# Side-chain recognition between a minibinder and an ACT protein

The target is the amino acid-binding ACT protein from Clostridia.

Target sequence: MFVKQLSVFIENREGRLEQVTEVLKEQDINILSLSMADTTEYGMLRMIVSDPDKAKAALREKGFSAMLTDVLAVKLEDQVGELHKMTHILCSQGLNIEYMYALASANRRAMIVKASDGETAARAVTDGGLVLYSNEEMCW

Starting minibinder: RRALRELEEEAAPEFRRLGARDEGLSPDPDEKNGVLFSISYAGGNLVVTLSQPRISESMVRQFSRVFARAREIVAQ

This is the structural model for those sequences.
């Protein structure tokens, strides 16, 4: 049970982020979460958007390196207690959290998580009593 | 990093203001539920995150500026 994350590999130079979001706006695609990681000369732009398949197609047409990644959207009602529970569950299964970032939109609060084994992570967190958002719930 | 925390604290209210101004968003009276902005730096990786119901063009430009500032801070 995964959500599709839009990932775009962009140069770390002024104007590149705005070009990406302009393409999405022209396609009437809403951005719910925008996370940018900088490791070297390039940035990895990670987004949760209202229509990830359409977004990927539009960006690729414009020459951007866009891909979809399956991630978990773990529902957090009590962010502190449930985040602790989530990380404990994943660690006890020997899973690595490759990255995570928060999403807060339209009364939904979630932690977006990319784990080393997504299917095992999804089962582990649900078996541990946490709730995952579905891709359909992210499309409202 | 203290400088990154200061940048984070300075930028977050501006993102809330821009969202309300530019997109006509109904502000969420509970700040924990309505807008999220964070800066983290760990293991040589800088990550800047913005999440709210709608992200305007002005907010994207401000995000880009804040990200550039954060990159300068970690490069020192």

All structures and rankings here are computed predictions, not experimental measurements.

## 1. Position 64

The first candidate changes S to R at position 64 of the binder and ranks about level with the starting design, which remains the baseline. In the binder's second helix, S64 only grazes target L17 and E18, whereas R64 forms a salt bridge with E18. Binder E57 also comes close to the like-charged target E22, which may offset the new attraction.

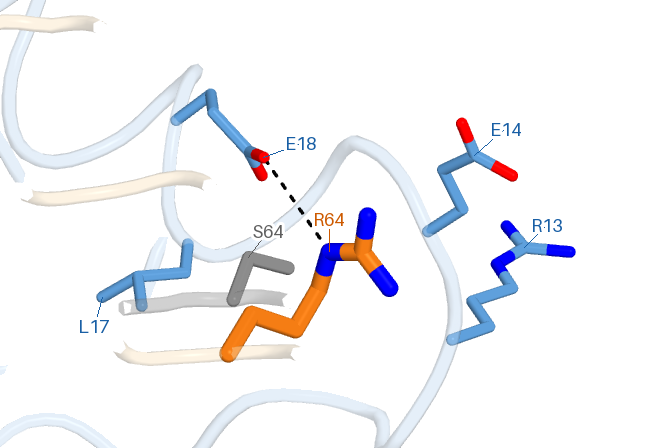
S to R at binder position 64 near target L17 and E18, with the old side chain gray, the new one orange and target residues blue. Dashes in these pictures mark polar contacts in a single prediction; the text follows the consensus of the predictions, so the two can differ.

## 2. Position 45

Changing N to H at position 45 leaves the ranking essentially unchanged, and the mutation is not kept. On the binder's second strand, N45 brushes target D38 and T39, while H45 brushes only D38. Binder L46 gains packing against D38, but position 45 itself stays peripheral.

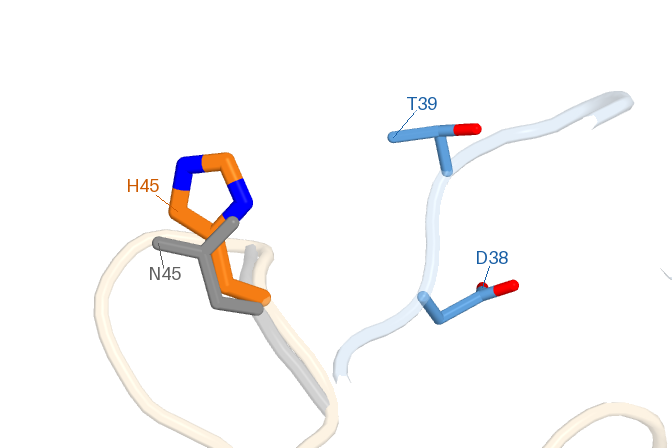
N to H at binder position 45, with target D38 and T39.

## 3. Positions 33, 45 and 49

This candidate combines N to R at position 33, N to T at position 45 and T to Y at position 49. It ranks far worse and is set aside.

In the baseline, binder N33 has no lasting target contact and N45 very little, but T49 hydrogen bonds to target S35 and rests against S35 and Y101. A tyrosine ring may not fit that space. However, the candidate cannot be placed reliably on the target, and the loss cannot be assigned to one mutation.

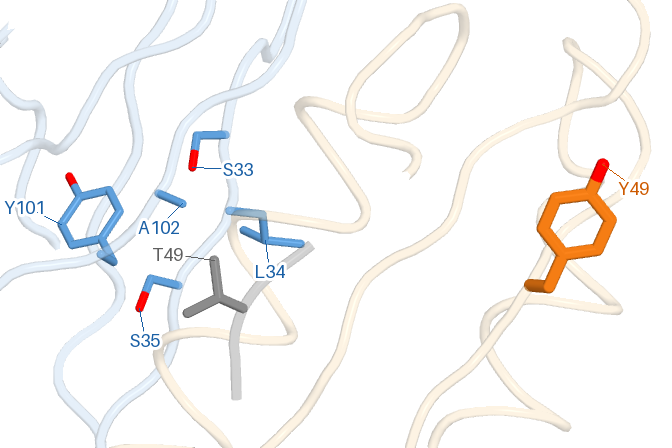
T to Y at binder position 49, overlaid on the baseline pose, with target S35 and Y101.

## 4. Position 48

With V to Y at position 48 as its only mutation, the candidate ranks far worse, so valine stays. Binder V48 pairs with target M36 through a backbone hydrogen bond, in the middle of a stretch where the two proteins lie strand to strand. Tyrosine has the same backbone groups, yet no dependable complex is predicted. Its bulk probably disturbs the pairing or the binder's own packing.

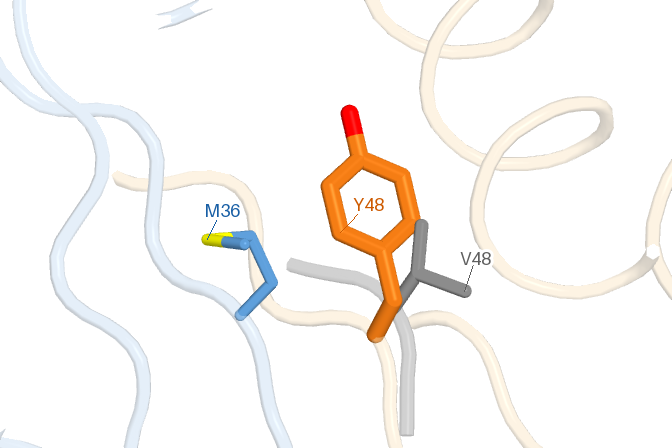
V to Y at binder position 48, with target M36.

## 5. Positions 54, 60 and 63

Together, R to K at position 54, V to A at position 60 and F to S at position 63 rank far worse, and none is retained. Binder R54 only skims target N30 and I31. By contrast, binder V60 lies against target L17, E18 and T21, and binder F63 covers target L17, L34 and M36. Shrinking both helix residues plausibly uncovers this largely hydrophobic patch, although the candidate's pose is too uncertain to show it.

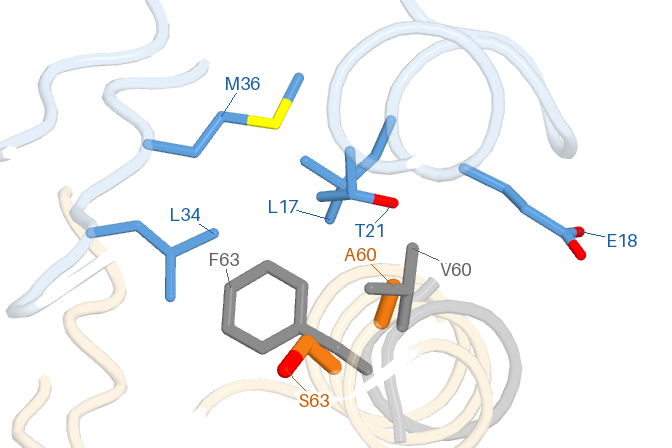
V to A at binder position 60 and F to S at position 63, with target L17, T21, L34 and M36.

## 6. Positions 33, 48 and 60

The next candidate carries N to L at position 33, V to F at position 48 and V to Y at position 60. It ranks far worse, and the baseline holds.

Binder N33 has no stable contact to lose, but aromatic rings now replace the valine paired with target M36 and the valine beside target L17, E18 and T21. No trustworthy pose emerges. Crowding at position 48 would agree with candidate 4, though the other mutations may contribute.

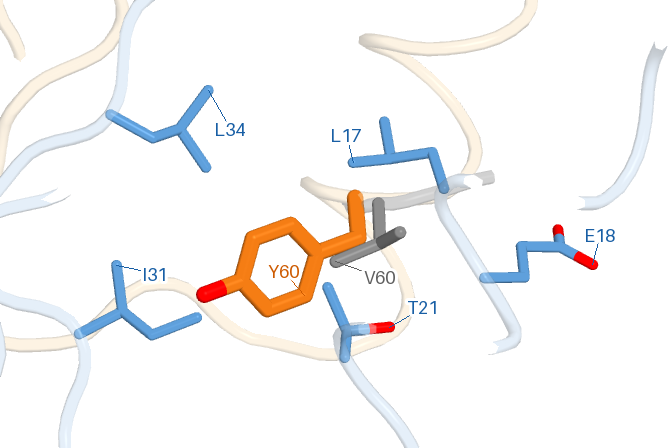
V to Y at binder position 60, with target L17, E18 and T21.

## 7. Positions 36, 53 and 60

A worse ranking follows from L to H at position 36, P to F at position 53 and V to Y at position 60, and all are dropped. In the baseline, binder L36 sits against target A102 and A104, and the backbone of binder P53 hydrogen bonds to target N30. The mutations make a nonpolar contact more polar, remove proline's restraint on a loop and add bulk beside the target helix. With the binding geometry unresolved, any of these could be responsible.

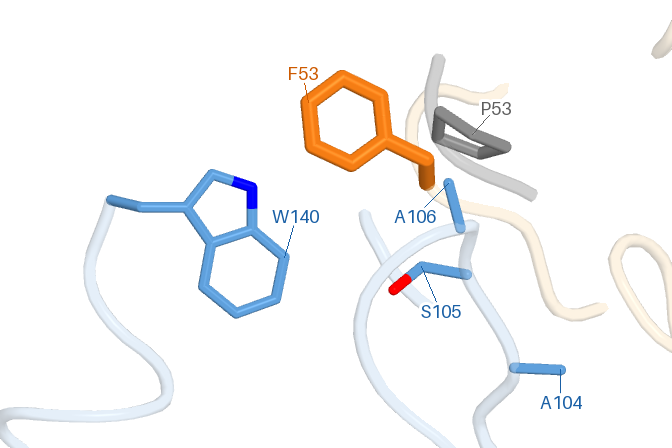
P to F at binder position 53, with target A104, S105, A106 and W140.

## 8. Position 63

On its own, F to N at position 63 ranks far worse and is rejected. The binder's phenylalanine spans target L17, L34 and M36, while the asparagine candidate has no well-defined placement. A short polar amide is a poor match for these hydrophobic side chains, so the result suggests that covering them is central to the predicted binding.

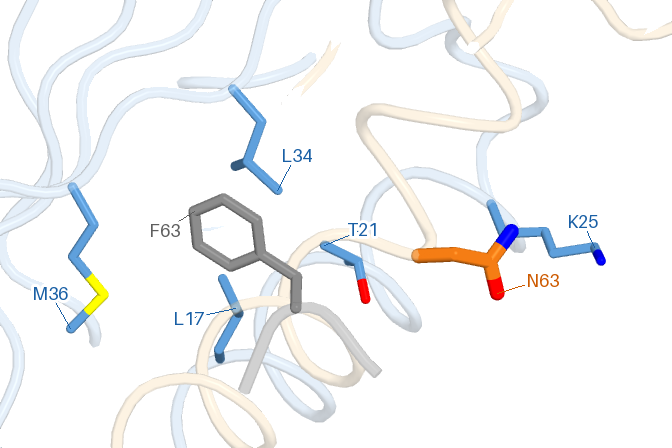
F to N at binder position 63, overlaid on the baseline pose, with target L17, L34 and M36.

## 9. Position 51

The mutation S to L at position 51 ranks worse, and serine is retained. Binder S51 hydrogen bonds to the backbone of target L32 and A104 while fitting against S33 and L103. Leucine lacks the hydroxyl and needs more room. Either difference could explain why the modelled complex becomes uncertain.

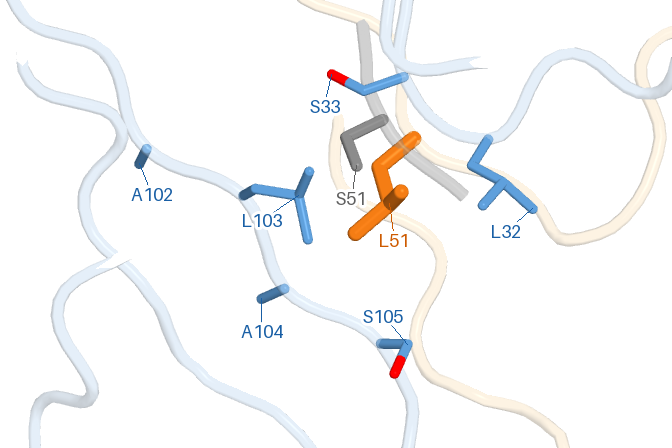
S to L at binder position 51, with target L32, S33, L103 and A104.

## 10. Position 67

Changing F to M at position 67 gives about the same ranking, so the baseline keeps phenylalanine. Both side chains pack against target M36 and D38, suggesting that a flexible hydrophobic group can stand in for the ring. Elsewhere, binder I55 meets target S33 and binder R71 hydrogen bonds to target N12, while binder E57 approaches the negative charge of target E22.

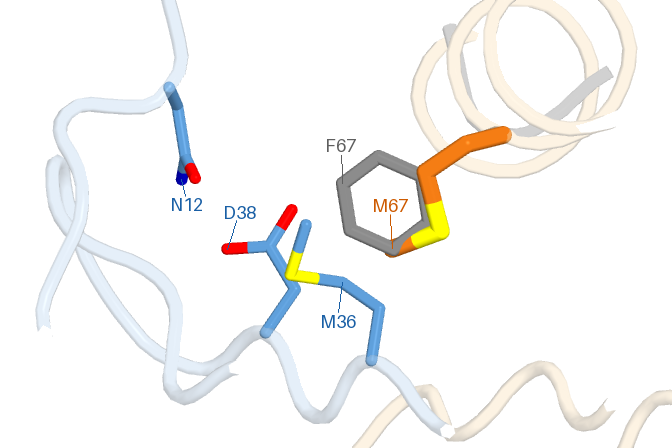
F to M at binder position 67, with target N12, M36 and D38.

## 11. Position 45

Made alone, N to T at position 45 ranks on a par with the baseline and is not adopted. Its glancing contacts shift from target D38 and T39 to A37 and D38. Again, binder I55 gains contact with target S33, and binder E57 nears target E22. The neutral result points to position 33 or 49 as the likelier source of the loss in candidate 3.

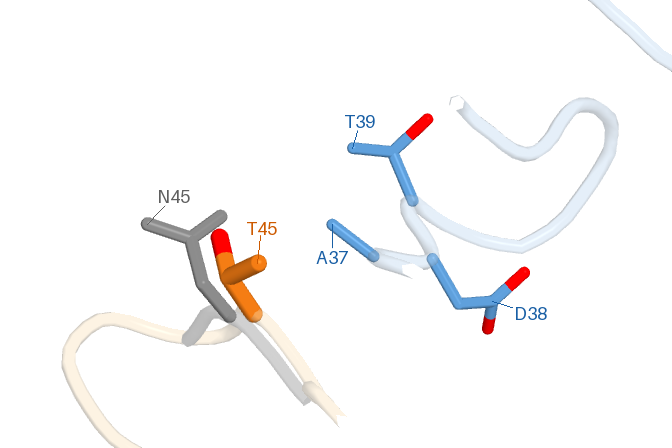
N to T at binder position 45, with target A37, D38 and T39.

## 12. Positions 32, 54 and 63

This candidate joins K to A at position 32, R to F at position 54 and F to I at position 63. It ranks worse and goes no further.

The binder's loop residues have only faint contacts to lose, K32 with target R109 and R54 with target N30 and I31. Isoleucine keeps position 63 hydrophobic, but its shorter, branched shape may cover target L17, L34 and M36 less well than a ring. This reading is tentative, because the mutations come together and the pose is unreliable.

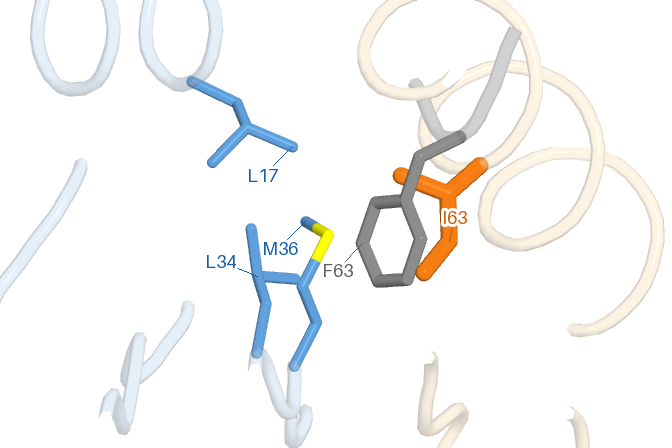
F to I at binder position 63, with target L17, L34 and M36.

## 13. Position 52

With Q to A at position 52, the candidate ranks far better and becomes the baseline. At the end of the binder's second strand, both residues make the same backbone hydrogen bond with target L32. The only added contact is binder L46 against target D38, which also appears in candidate 2 without benefit. The contacts therefore do not explain the gain, though a small side chain may let the strand settle more easily.

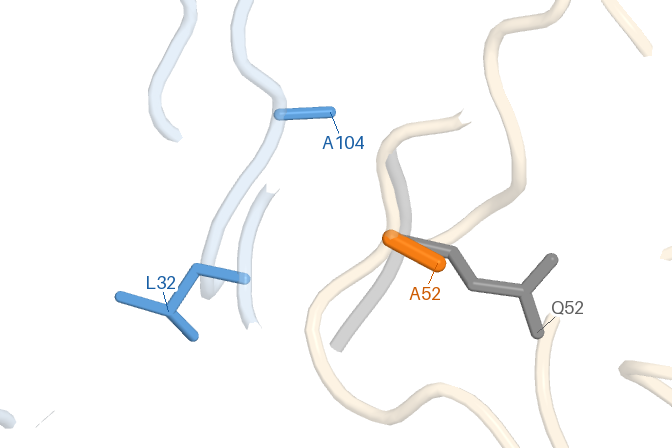
Q to A at binder position 52, with target L32 and A104.

## 14. Positions 1, 13 and 63

Adding R to S at position 1, P to R at position 13 and F to Y at position 63 produces a better ranking, and all three pass into the baseline. Binder positions 1 and 13 make no persistent target contact before or after.

Binder Y63 preserves the ring's packing against target L17, L34 and M36 and adds a hydrogen bond to the M36 backbone. A hydroxyl with a partner can suit an otherwise nonpolar site, making this a plausible source of the gain. Effects of the other mutations on the binder's fold cannot be excluded.

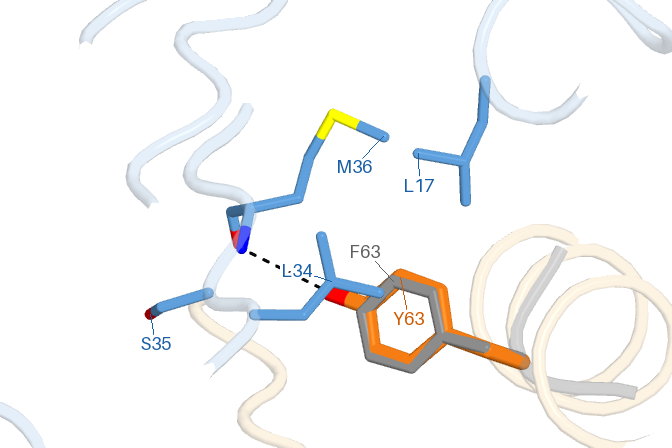
F to Y at binder position 63, with target L17, L34, S35 and M36.

## 15. Position 61

The candidate with R to V at position 61 ranks worse, so arginine stays. In the current baseline, binder R61 touches target E18 only lightly, and V61 has no regular contact. So slight a contact hardly explains the result. Lost long-range attraction to the acidic target helix, or valine's low helix propensity, may matter.

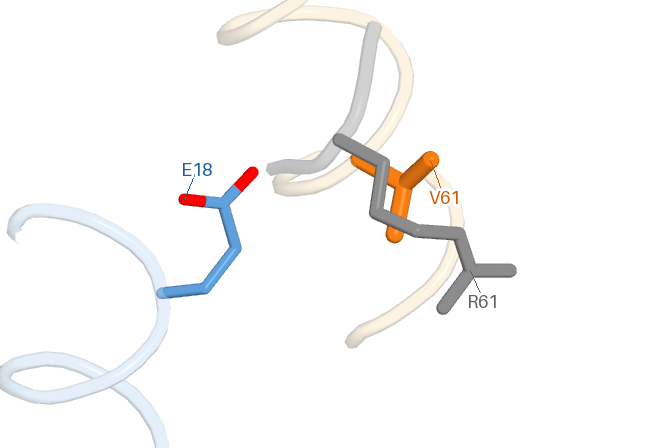
R to V at binder position 61, with target E18.

## 16. Positions 46, 50 and 52

Combining L to R at position 46, L to F at position 50 and A to V at position 52 ranks far worse, leaving the baseline in place. These binder positions normally form backbone hydrogen bonds with target D38, L34 and L32, respectively. All three side chains grow and one gains a charge, which may disrupt the strand pairing. The prediction offers no firm pose from which to separate their effects.

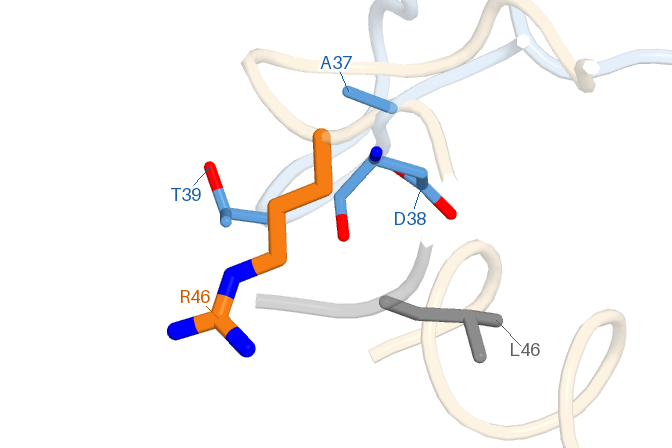
L to R at binder position 46, overlaid on the baseline pose, with target A37, D38 and T39.

## 17. Position 46

The single mutation L to Y at position 46 ranks better and is carried forward. Binder Y46 keeps the backbone hydrogen bond with target D38, packs against that residue and makes a further hydrogen bond to it. Tyrosine probably suits the site because it offers both a broad surface and a donor for the carboxylate. Contacts also appear between the backbone of binder E31 and target R109, binder P53 and target A106, and binder F67 and target A37.

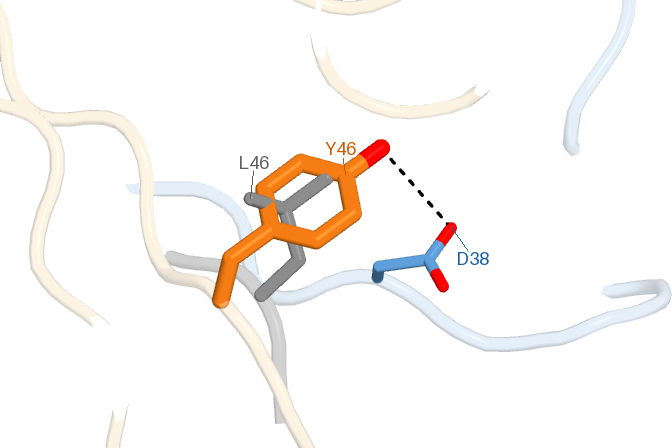
L to Y at binder position 46, with target D38.

## 18. Positions 48, 63 and 67

A candidate bearing V to L at position 48, Y to T at position 63 and F to R at position 67 ranks worse and is not kept. Binder L48 maintains the backbone pairing with target M36. Binder T63 reaches only target L17, giving up the packing with L34 and M36 and the hydrogen bond to M36.

Binder R67 lies against target N12, M36 and D38, hydrogen bonding to N12 and forming a salt bridge with D38. Meanwhile, binder R71 loses its own bridge to D38, and binder T49 loses its hold on target S35. The new polar contacts apparently fail to repay these losses, though no mutation is tested alone.

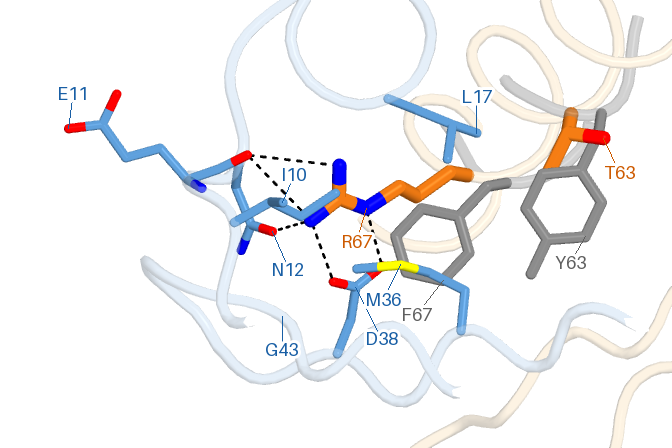
F to R at binder position 67 and Y to T at position 63, with target N12, L17, M36 and D38.

## What the predictions favor

The best design is candidate 17, which ranks far better than the start and has a confidently predicted interface. It carries R to S at position 1, P to R at position 13, L to Y at position 46, Q to A at position 52 and F to Y at position 63.

Final minibinder: SRALRELEEEAAREFRRLGARDEGLSPDPDEKNGVLFSISYAGGNYVVTLSAPRISESMVRQYSRVFARAREIVAQ

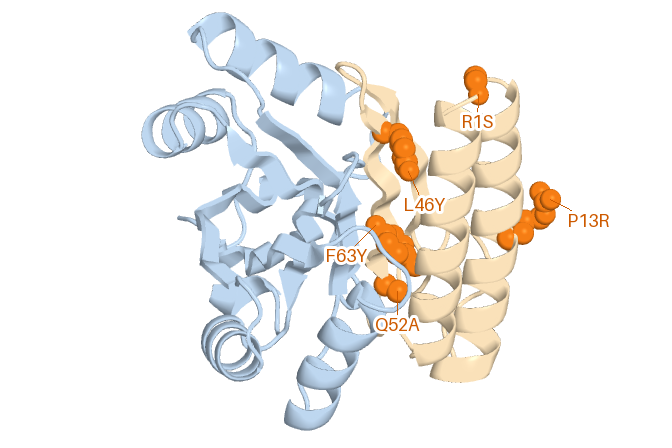
The final complex, with the target pale blue, the binder pale orange and side chains that differ from the start as orange spheres.

The predictions favor a binder strand whose positions 46, 48, 50 and 52 pair with the backbone of target D38, M36, L34 and L32. Along it, they prefer tyrosine at 46, a compact valine at 48 and alanine at 52, with leucine retained at 50. The small hydroxyl residues T49 and S51 of the binder supply hydrogen bonds to target S35 and the nearby backbone.

On the binder helix, they favor an aromatic ring at 63 over target L17, L34 and M36, with tyrosine also bonding to the backbone. Valine at 60 and phenylalanine or methionine at 67 extend that cover. Arginine is preferred to valine at 61, and binder R71 pairs with target D38.

The mutations tried singly at binder positions 45 and 64 offer no predicted advantage. The clearest things to avoid are a bulky ring at 48, leucine in place of the serine at 51 and a small polar residue at 63. Aromatic residues at 49, 50 and 60 are also suspect, although that evidence comes only from combined mutations.